# Editing a nanobody against glutamyl-tRNA amidotransferase

Let us begin with an asparagine. It sat on a helix of our target, a glutamyl-tRNA amidotransferase from Magnetococcaceae, between a run of glutamates and a proline-rich loop, and the starting nanobody laid the backbone of its CDR3 loop against it.

The target: MEMQSRLGEEMKKAMREKDTARLSTLRMLKAAFLNEEKSGKGELTEADGLRIVRSLIKQRVDAAKMMRDGGREESAVKEEAEIEILNDFLPPPMHADEMTALVDQAISATGAQSIKQMGAVMGWLKKNGDERADFGQLSAQVKARLN

The starting nanobody: QVQLVESGGGLVQAGDSLRLSCAASGRTSSRANMGWFRQALGKEREFVAVISGSGSHTYYTDSVKGRFTISRDNAKNTVYLQMNSLKPEDTAVYYCARLLAFSYPGVSDPSEYDYWGQGTQVTVSS

Predicted complex (target, then binder):
Amino acid sequence: MEMQSRLGEEMKKAMREKDTARLSTLRMLKAAFLNEEKSGKGELTEADGLRIVRSLIKQRVDAAKMMRDGGREESAVKEEAEIEILNDFLPPPMHADEMTALVDQAISATGAQSIKQMGAVMGWLKKNGDERADFGQLSAQVKARLN
Amino acid sequence: QVQLVESGGGLVQAGDSLRLSCAASGRTSSRANMGWFRQALGKEREFVAVISGSGSHTYYTDSVKGRFTISRDNAKNTVYLQMNSLKPEDTAVYYCARLLAFSYPGVSDPSEYDYWGQGTQVTVSS
Repeated sequence: MEMQSRLGEEMKKAMREKDTARLSTLRMLKAAFLNEEKSGKGELTEADGLRIVRSLIKQRVDAAKMMRDGGREESAVKEEAEIEILNDFLPPPMHADEMTALVDQAISATGAQSIKQMGAVMGWLKKNGDERADFGQLSAQVKARLN
Repeated sequence: QVQLVESGGGLVQAGDSLRLSCAASGRTSSRANMGWFRQALGKEREFVAVISGSGSHTYYTDSVKGRFTISRDNAKNTVYLQMNSLKPEDTAVYYCARLLAFSYPGVSDPSEYDYWGQGTQVTVSS
């Protein structure tokens, strides 16, 4: 997985710069990839890596919000710093117009006319789509268009 | 807590350029994702551009692609919006804002940004 190679490079850079907080966060991400590989049936795909990164970010977003609501700013800053490091492994989200265009393209390319063909549309998106789009968001839009 | 201060707005002619700055201070990471929004009189605030914390990823609304460039200098904790070939339609108050999670939720939704600047006026006369 290309993301694991990039993670290794970023960890080496953090060690050279003596950035211990960044290195700690990157080691946590590496551990999450290793745990997923041990429980899976093969090497992680790029989609698997993005899903793992997104999950770790969501956990920290929720924690940081709770900390700030409770007046725990220093703890929130630590969580937010970890989010920023993890964000570097994600592409920017798609604009709504781009998402609609991608879904239209997938439906046109597959010839889908009903929800019965959703598997073909999602298969096309997996192969030809844009990494900026989360598959949950894509799935919801496809269902709305074909239903 | 987190303060964002925009600068660089003003009155210009169509076709001119402006460079907006957004300085972040307070209890925040210097690598926060940062976006620009704009609000014309009587309209809803709309997304313009976003840059990831490292500067490695950028995204623009369609109407500004090729004319506007978002950039950052993390040593100065500052984000910039270079606006070229300005049009009267670009007239608005421009706001910078912090986006905590880059991939979740959508970058164009102002409700996903947790801290906002006070704005700087850009006026483009014909």

Every structure and outcome here was computed, and none was tested at the bench. Residues are numbered sequentially along each chain, not by an antibody scheme.

That asparagine, Asn87, formed hydrogen bonds with the backbone of the binder's Leu100 and Phe102. To one side, CDR1 reached the target's Arg68 and Glu74; to the other, CDR2 rested against its Pro92. In each round, a script edited the current lead, meaning the best design so far, and the result was compared with that lead.

## Round 1: R27P and S103D

The opening round paired R27P in CDR1 with S103D in CDR3, and the design ranked better. Proline kept the backbone hydrogen bond to the target's Arg68 but traded a salt bridge with Glu74 for contact with Glu73. The binder's Ser103 had only grazed the target, whereas aspartate met the target's Leu90 and formed a salt bridge with its Arg54. That charge pair may explain the gain, though neither edit was tested alone. Both were carried forward.

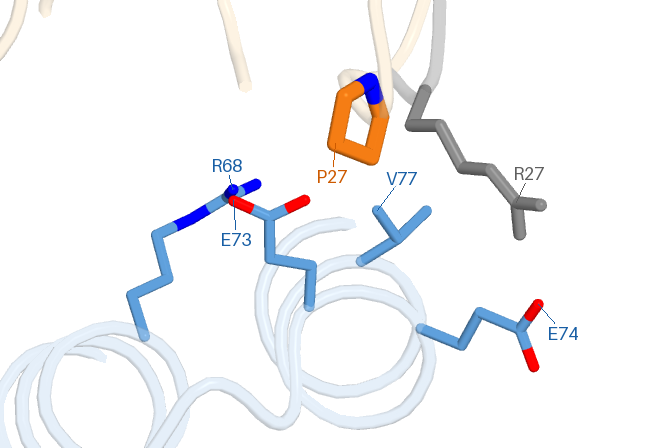
R27P, with the old side chain in gray, the new one in orange, and the target's Arg68, Glu73 and Glu74 in blue. These views use one predicted model apiece and draw its polar contacts as dashes; only those that persist from model to model count as bonds in the text.

## Round 2: Y59R and Y115S

Next came Y59R in CDR2 and Y115S in CDR3, which lowered predicted affinity. The binder's Tyr59 had lain against the target's Pro93 and His95, hydrogen-bonding to the proline's backbone; arginine kept only the histidine contact. Ser115 lost the tyrosine's contact with the target's Arg68. Losing either ring could have mattered, and the current lead stayed.

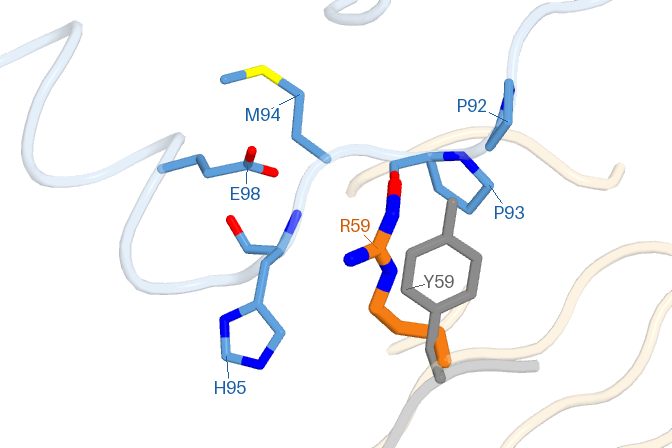
Y59R beside the target's Pro92, Pro93 and His95.

## Round 3: A101Q

A101Q, alone in CDR3, gave a poorer predicted binder. Glutamine made fuller contact with the target's Ile57 than alanine had, but the binder's neighbouring Leu100 came away from the target's Ile83. The longer polar side chain probably disturbed a snug hydrophobic fit, and it was dropped.

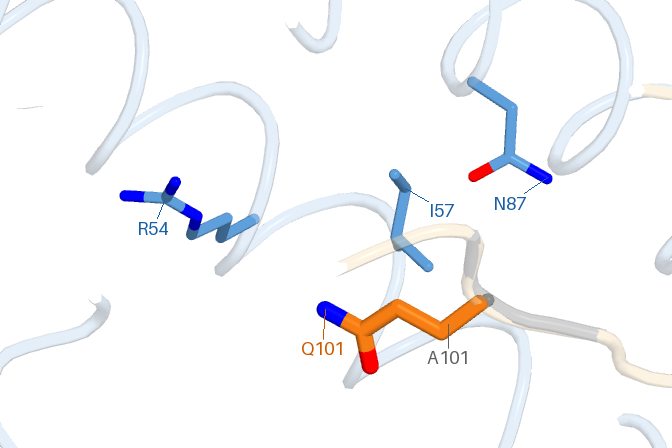
A101Q among the target's Arg54, Ile57 and Asn87.

## Round 4: F102W and Y115R

With F102W and Y115R in CDR3, the design ranked far worse. The binder's Phe102 had engaged the target's Asn87 and Pro93, and its Tyr115 had leaned on the target's Arg68. The edited nanobody could not be placed reliably, so there were no new contacts to read. Crowding by tryptophan and repulsion between arginines were only possibilities. Neither edit was kept.

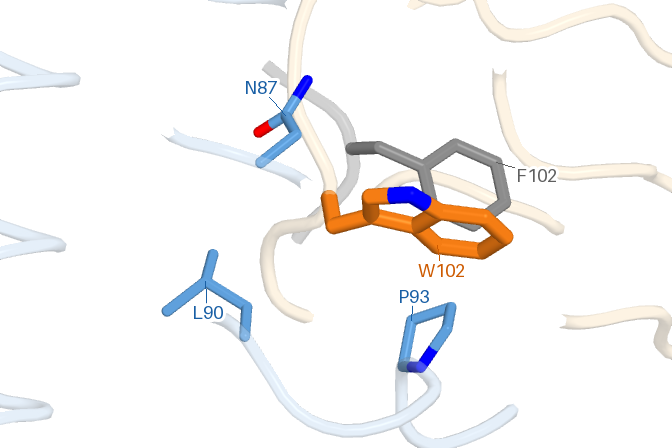
F102W with the target's Asn87, Leu90 and Pro93.

## Round 5: P27R and S108Y

P27R restored the CDR1 arginine while S108Y enlarged a CDR3 residue, and predicted affinity was far higher. Arg27 regained its salt bridge with the target's Glu74 while still touching Glu73. Ser108 had made no lasting contact, but tyrosine was long enough to reach the target's Ala96 and hydrogen-bond to its backbone. Each edit added something, so we cannot divide the credit. This became the current lead.

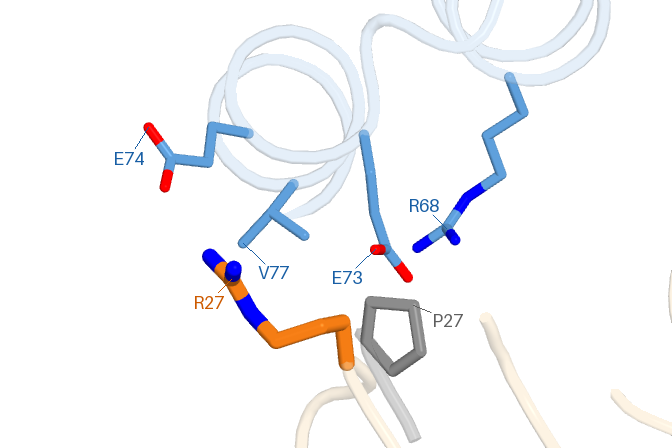
P27R near the target's Arg68, Glu73 and Glu74.

## Round 6: D103E and Y108F

Two conservative CDR3 edits, D103E and Y108F, were predicted to destabilize the complex severely. Glutamate kept the aspartate's contacts with the target's Arg54 and Leu90. Phenylalanine, lacking a hydroxyl, lost the target's Ala96 and merely brushed Met94. That was the visible loss, although the longer acid may also have strained the loop. Both were discarded.

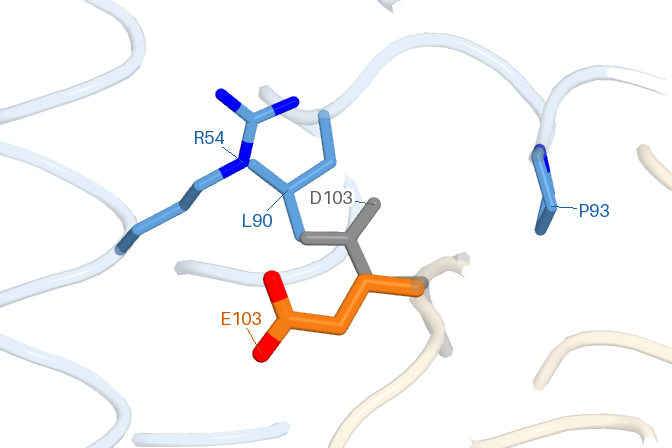
D103E beside the target's Arg54, Leu90 and Pro93.

## Round 7: D103A and Y104F

D103A and Y104F, again in CDR3, produced a far poorer predicted binder. They removed the carboxylate that had paired with the target's Arg54 and the hydroxyl that had bonded to its Gln141. No trustworthy arrangement of the complex emerged, so the cause remained uncertain, and the current lead stood.

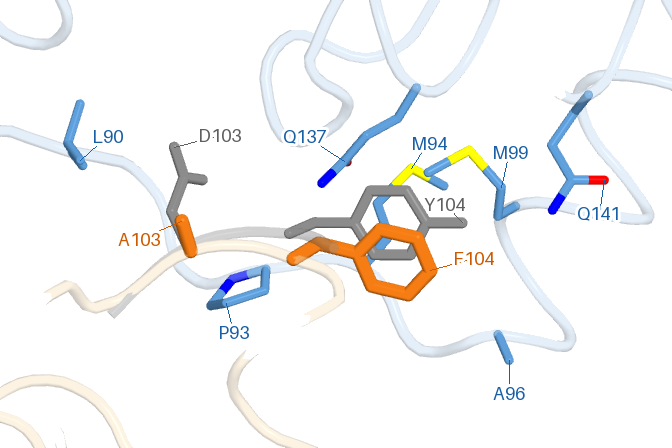
Y104F and D103A with the target's Leu90, Met99 and Gln141.

## Round 8: L100N

On its own, L100N in CDR3 was predicted to impair binding greatly. Leucine had nestled among the target's Val61, Glu80 and Ile83. Asparagine preserved the backbone hydrogen bond to the target's Asn87 but, of those neighbours, touched only Val61. A polar amide was apparently a poor match for this largely greasy patch, and leucine stayed.

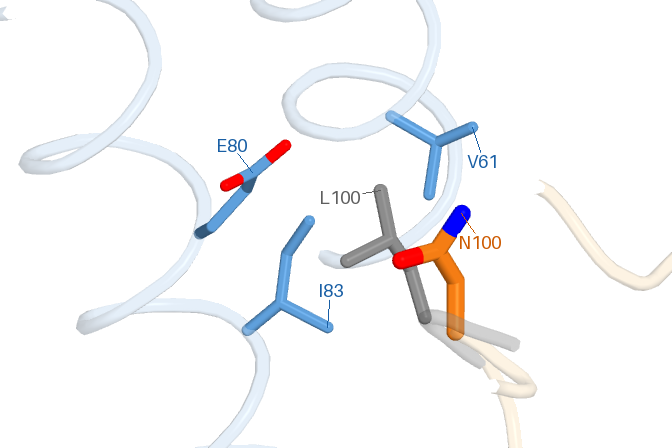
L100N among the target's Val61, Glu80 and Ile83.

## Round 9: F102V

Predicted affinity was far lower with F102V in CDR3. Valine still touched the target's Pro93, but the backbone hydrogen bond to Asn87 disappeared, and the binder's Leu100, Asp103 and Tyr104 all lost contacts. The spread of these losses suggested that phenylalanine helped seat the whole loop in a way that a short, branched side chain could not. The edit was dropped.

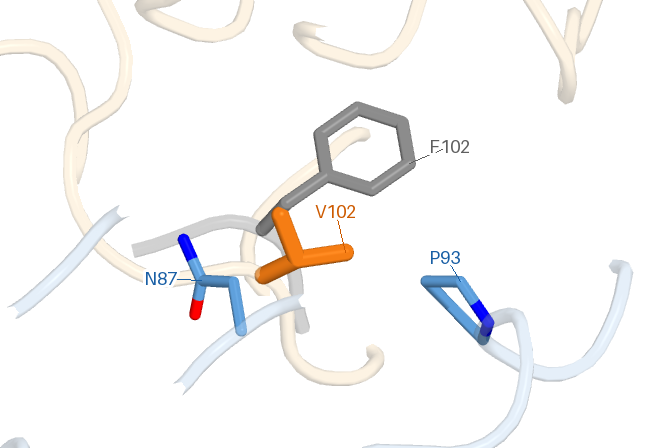
F102V next to the target's Asn87 and Pro93.

## Round 10: S29E and A32Q

In CDR1, S29E and A32Q left the ranking about the same. Position 29 exchanged a hydrogen bond to the target's Glu84 for contact with Val77, and position 32 lost its faint touch on Glu84. The binder's Ser30 settled against that glutamate instead, perhaps compensating. The current lead was retained.

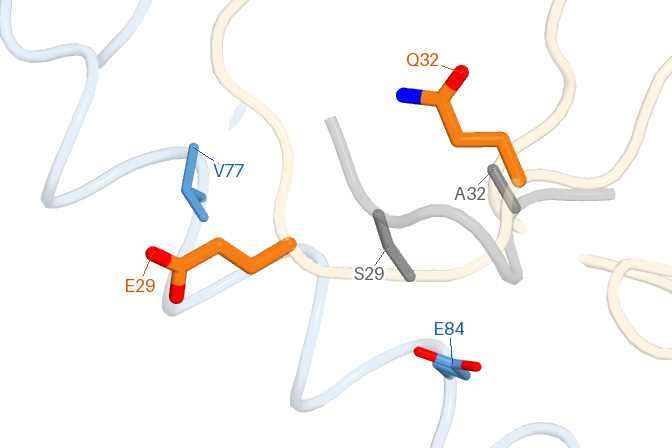
S29E and A32Q near the target's Val77 and Glu84.

## Round 11: A32N

A32N made no appreciable difference to predicted affinity. Like alanine, asparagine only skimmed the target's Glu84, suggesting that this CDR1 position lay at the fringe of the interface. The edit was not adopted.

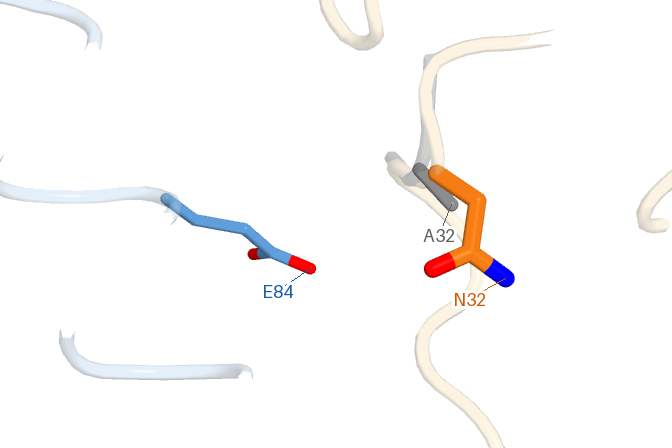
A32N beside the target's Glu84.

## Round 12: P105I and V107T

Back in CDR3, P105I with V107T ranked far worse. Isoleucine kept the contact with the target's Gln137, threonine met its Pro93 more fully than valine had, and CDR1 even gained polar contacts. However, the binder's Leu100 lost the target's Ile83, and its Tyr104 lost the target's Gln141. The contacts did not readily explain so large a fall; proline's rigidity may have held the loop in shape. Both edits were set aside.

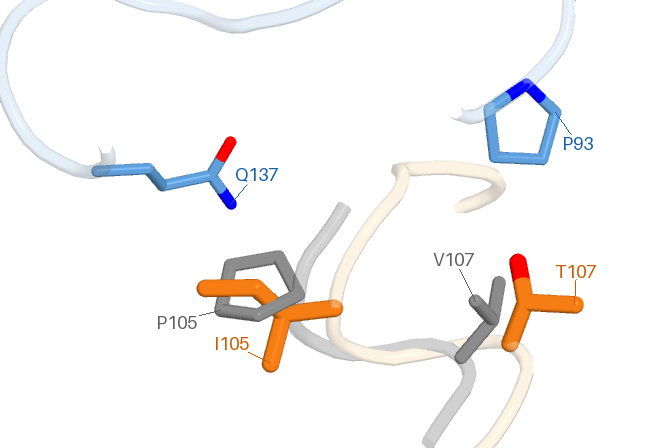
P105I and V107T with the target's Pro93 and Gln137.

## Round 13: R31S and R98Y

R31S in CDR1 and R98Y in CDR3 were together predicted to impair binding. Position 31 remained marginal. Tyrosine at 98 relieved a like-charge approach to the target's Arg68 but gave up the salt bridge with Glu80. New contacts elsewhere, including a salt bridge from the binder's Asp114 to the target's Lys65, apparently fell short of compensating. Both arginines stayed.

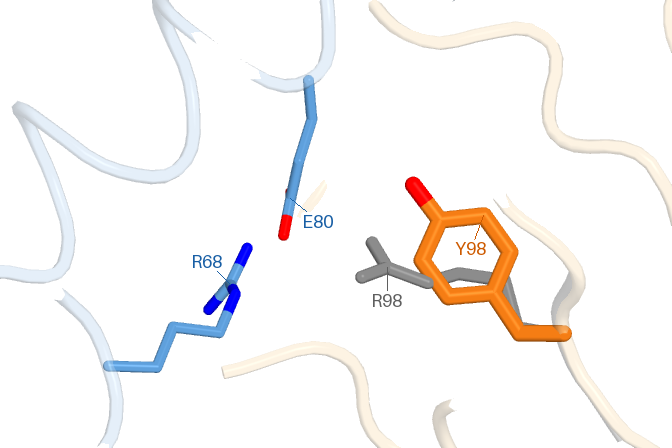
R98Y near the target's Arg68 and Glu80.

## Round 14: N33A

With N33A in CDR1, predicted affinity was essentially unchanged. Asparagine had made only glancing contact with the target's Asn87, and alanine made none that lasted, so there was probably little to lose. The current lead remained.

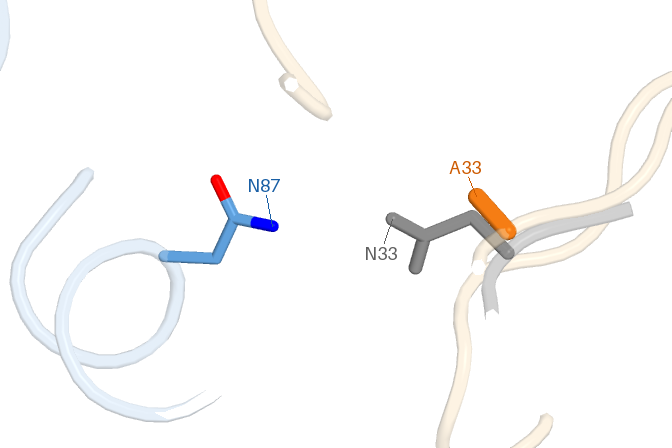
N33A near the target's Asn87.

## Round 15: A101S and F102L

The adjacent CDR3 edits A101S and F102L made a much poorer predicted binder. Locally, little changed: serine touched the target lightly, and leucine kept the contacts with the target's Asn87 and Pro93. Farther away, the binder's Tyr59, Tyr104 and Tyr108 all lost hydrogen bonds. This again fitted a role for Phe102 in seating the loop, though serine could have contributed. Neither edit survived.

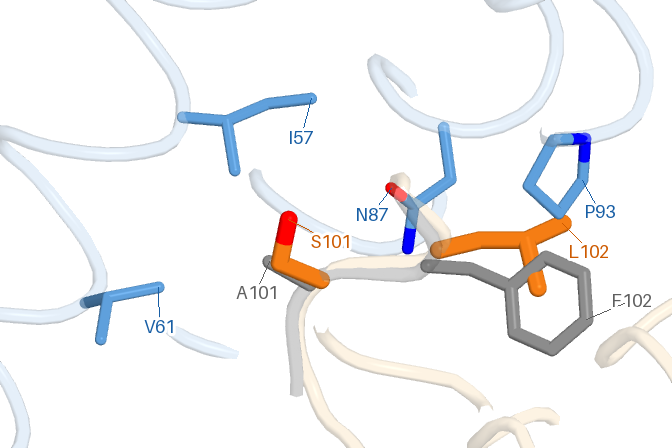
F102L and A101S among the target's Ile57, Val61, Asn87 and Pro93.

## Round 16: T58F

T58F in CDR2 ranked about level with the current lead and was not kept. Threonine had scarcely reached the target's His95, and phenylalanine found no steady partner. The binder's Tyr108 also lost its hold on the target's Ala96 at no evident cost, a caution against attributing rounds 5 and 6 to that contact alone.

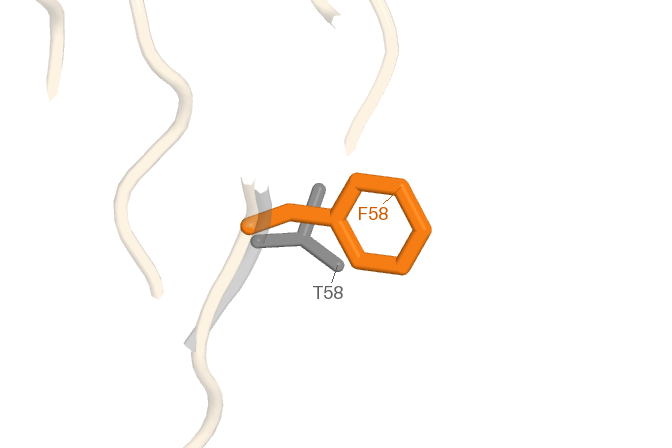
T58F, with no target residue close enough to be drawn.

## Round 17: Y104A

Y104A cut a CDR3 tyrosine down to alanine and was predicted to stabilize the complex. Tyrosine had touched the target's Met99 and hydrogen-bonded to Gln141. Alanine gave up that bond, tucked in among the target's Pro93, Met94, Met99 and Ala133, and made a backbone-to-backbone hydrogen bond with Asp134. The binder's Pro105 and Tyr108 gained contacts too.

Removing the ring seemingly let the loop sit closer, which outweighed bringing the binder's Asp103 near the like charge of the target's Asp134. The edit was carried forward.

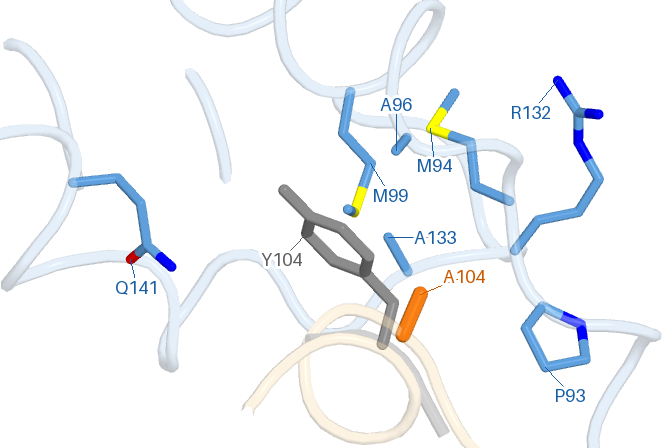
Y104A among the target's Pro93, Met94, Met99, Ala133 and Gln141.

## The final design: S103D, Y104A and S108Y

The design from round 17 was the best overall and ranked far better than the start. With Arg27 restored, all its lasting edits lay in CDR3, and its interface was predicted with confidence.

The final nanobody: QVQLVESGGGLVQAGDSLRLSCAASGRTSSRANMGWFRQALGKEREFVAVISGSGSHTYYTDSVKGRFTISRDNAKNTVYLQMNSLKPEDTAVYYCARLLAFDAPGVYDPSEYDYWGQGTQVTVSS

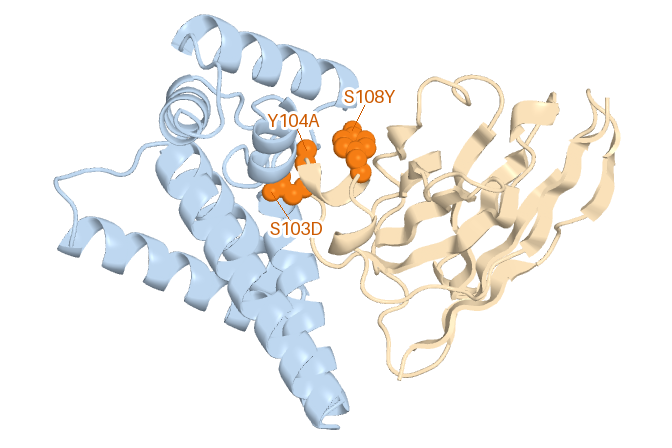
The final complex, with the target in pale blue, the binder in pale orange and the side chains that differ from the start as orange spheres.

So what did this target want? The predictions favored a closely seated CDR3 with its backbone bonded to the target's Asn87. They favored hydrophobic leucine at binder position 100, against the target's Val61 and Ile83, and phenylalanine at 102, against its Pro93. Small alanines suited binder positions 101 and 104.

The best predicted binder also had Asp103 paired with the target's Arg54, Pro105 against its Met99 and Gln137, and Tyr108 bonded to its loop backbone. On the flanks, the binder's Arg27 and Arg98 met target glutamates, while its Tyr59 and Tyr115 supplied aromatic contacts. Support for these positions came only from paired edits.

The predictions disfavored a polar residue at 100, a long one at 101 and every design that replaced Phe102, while edits at 29, 32, 33 and 58 changed little. Within CDR3, they gave no reason to assume that a conservative edit was safe, or that a larger side chain made a fuller interface.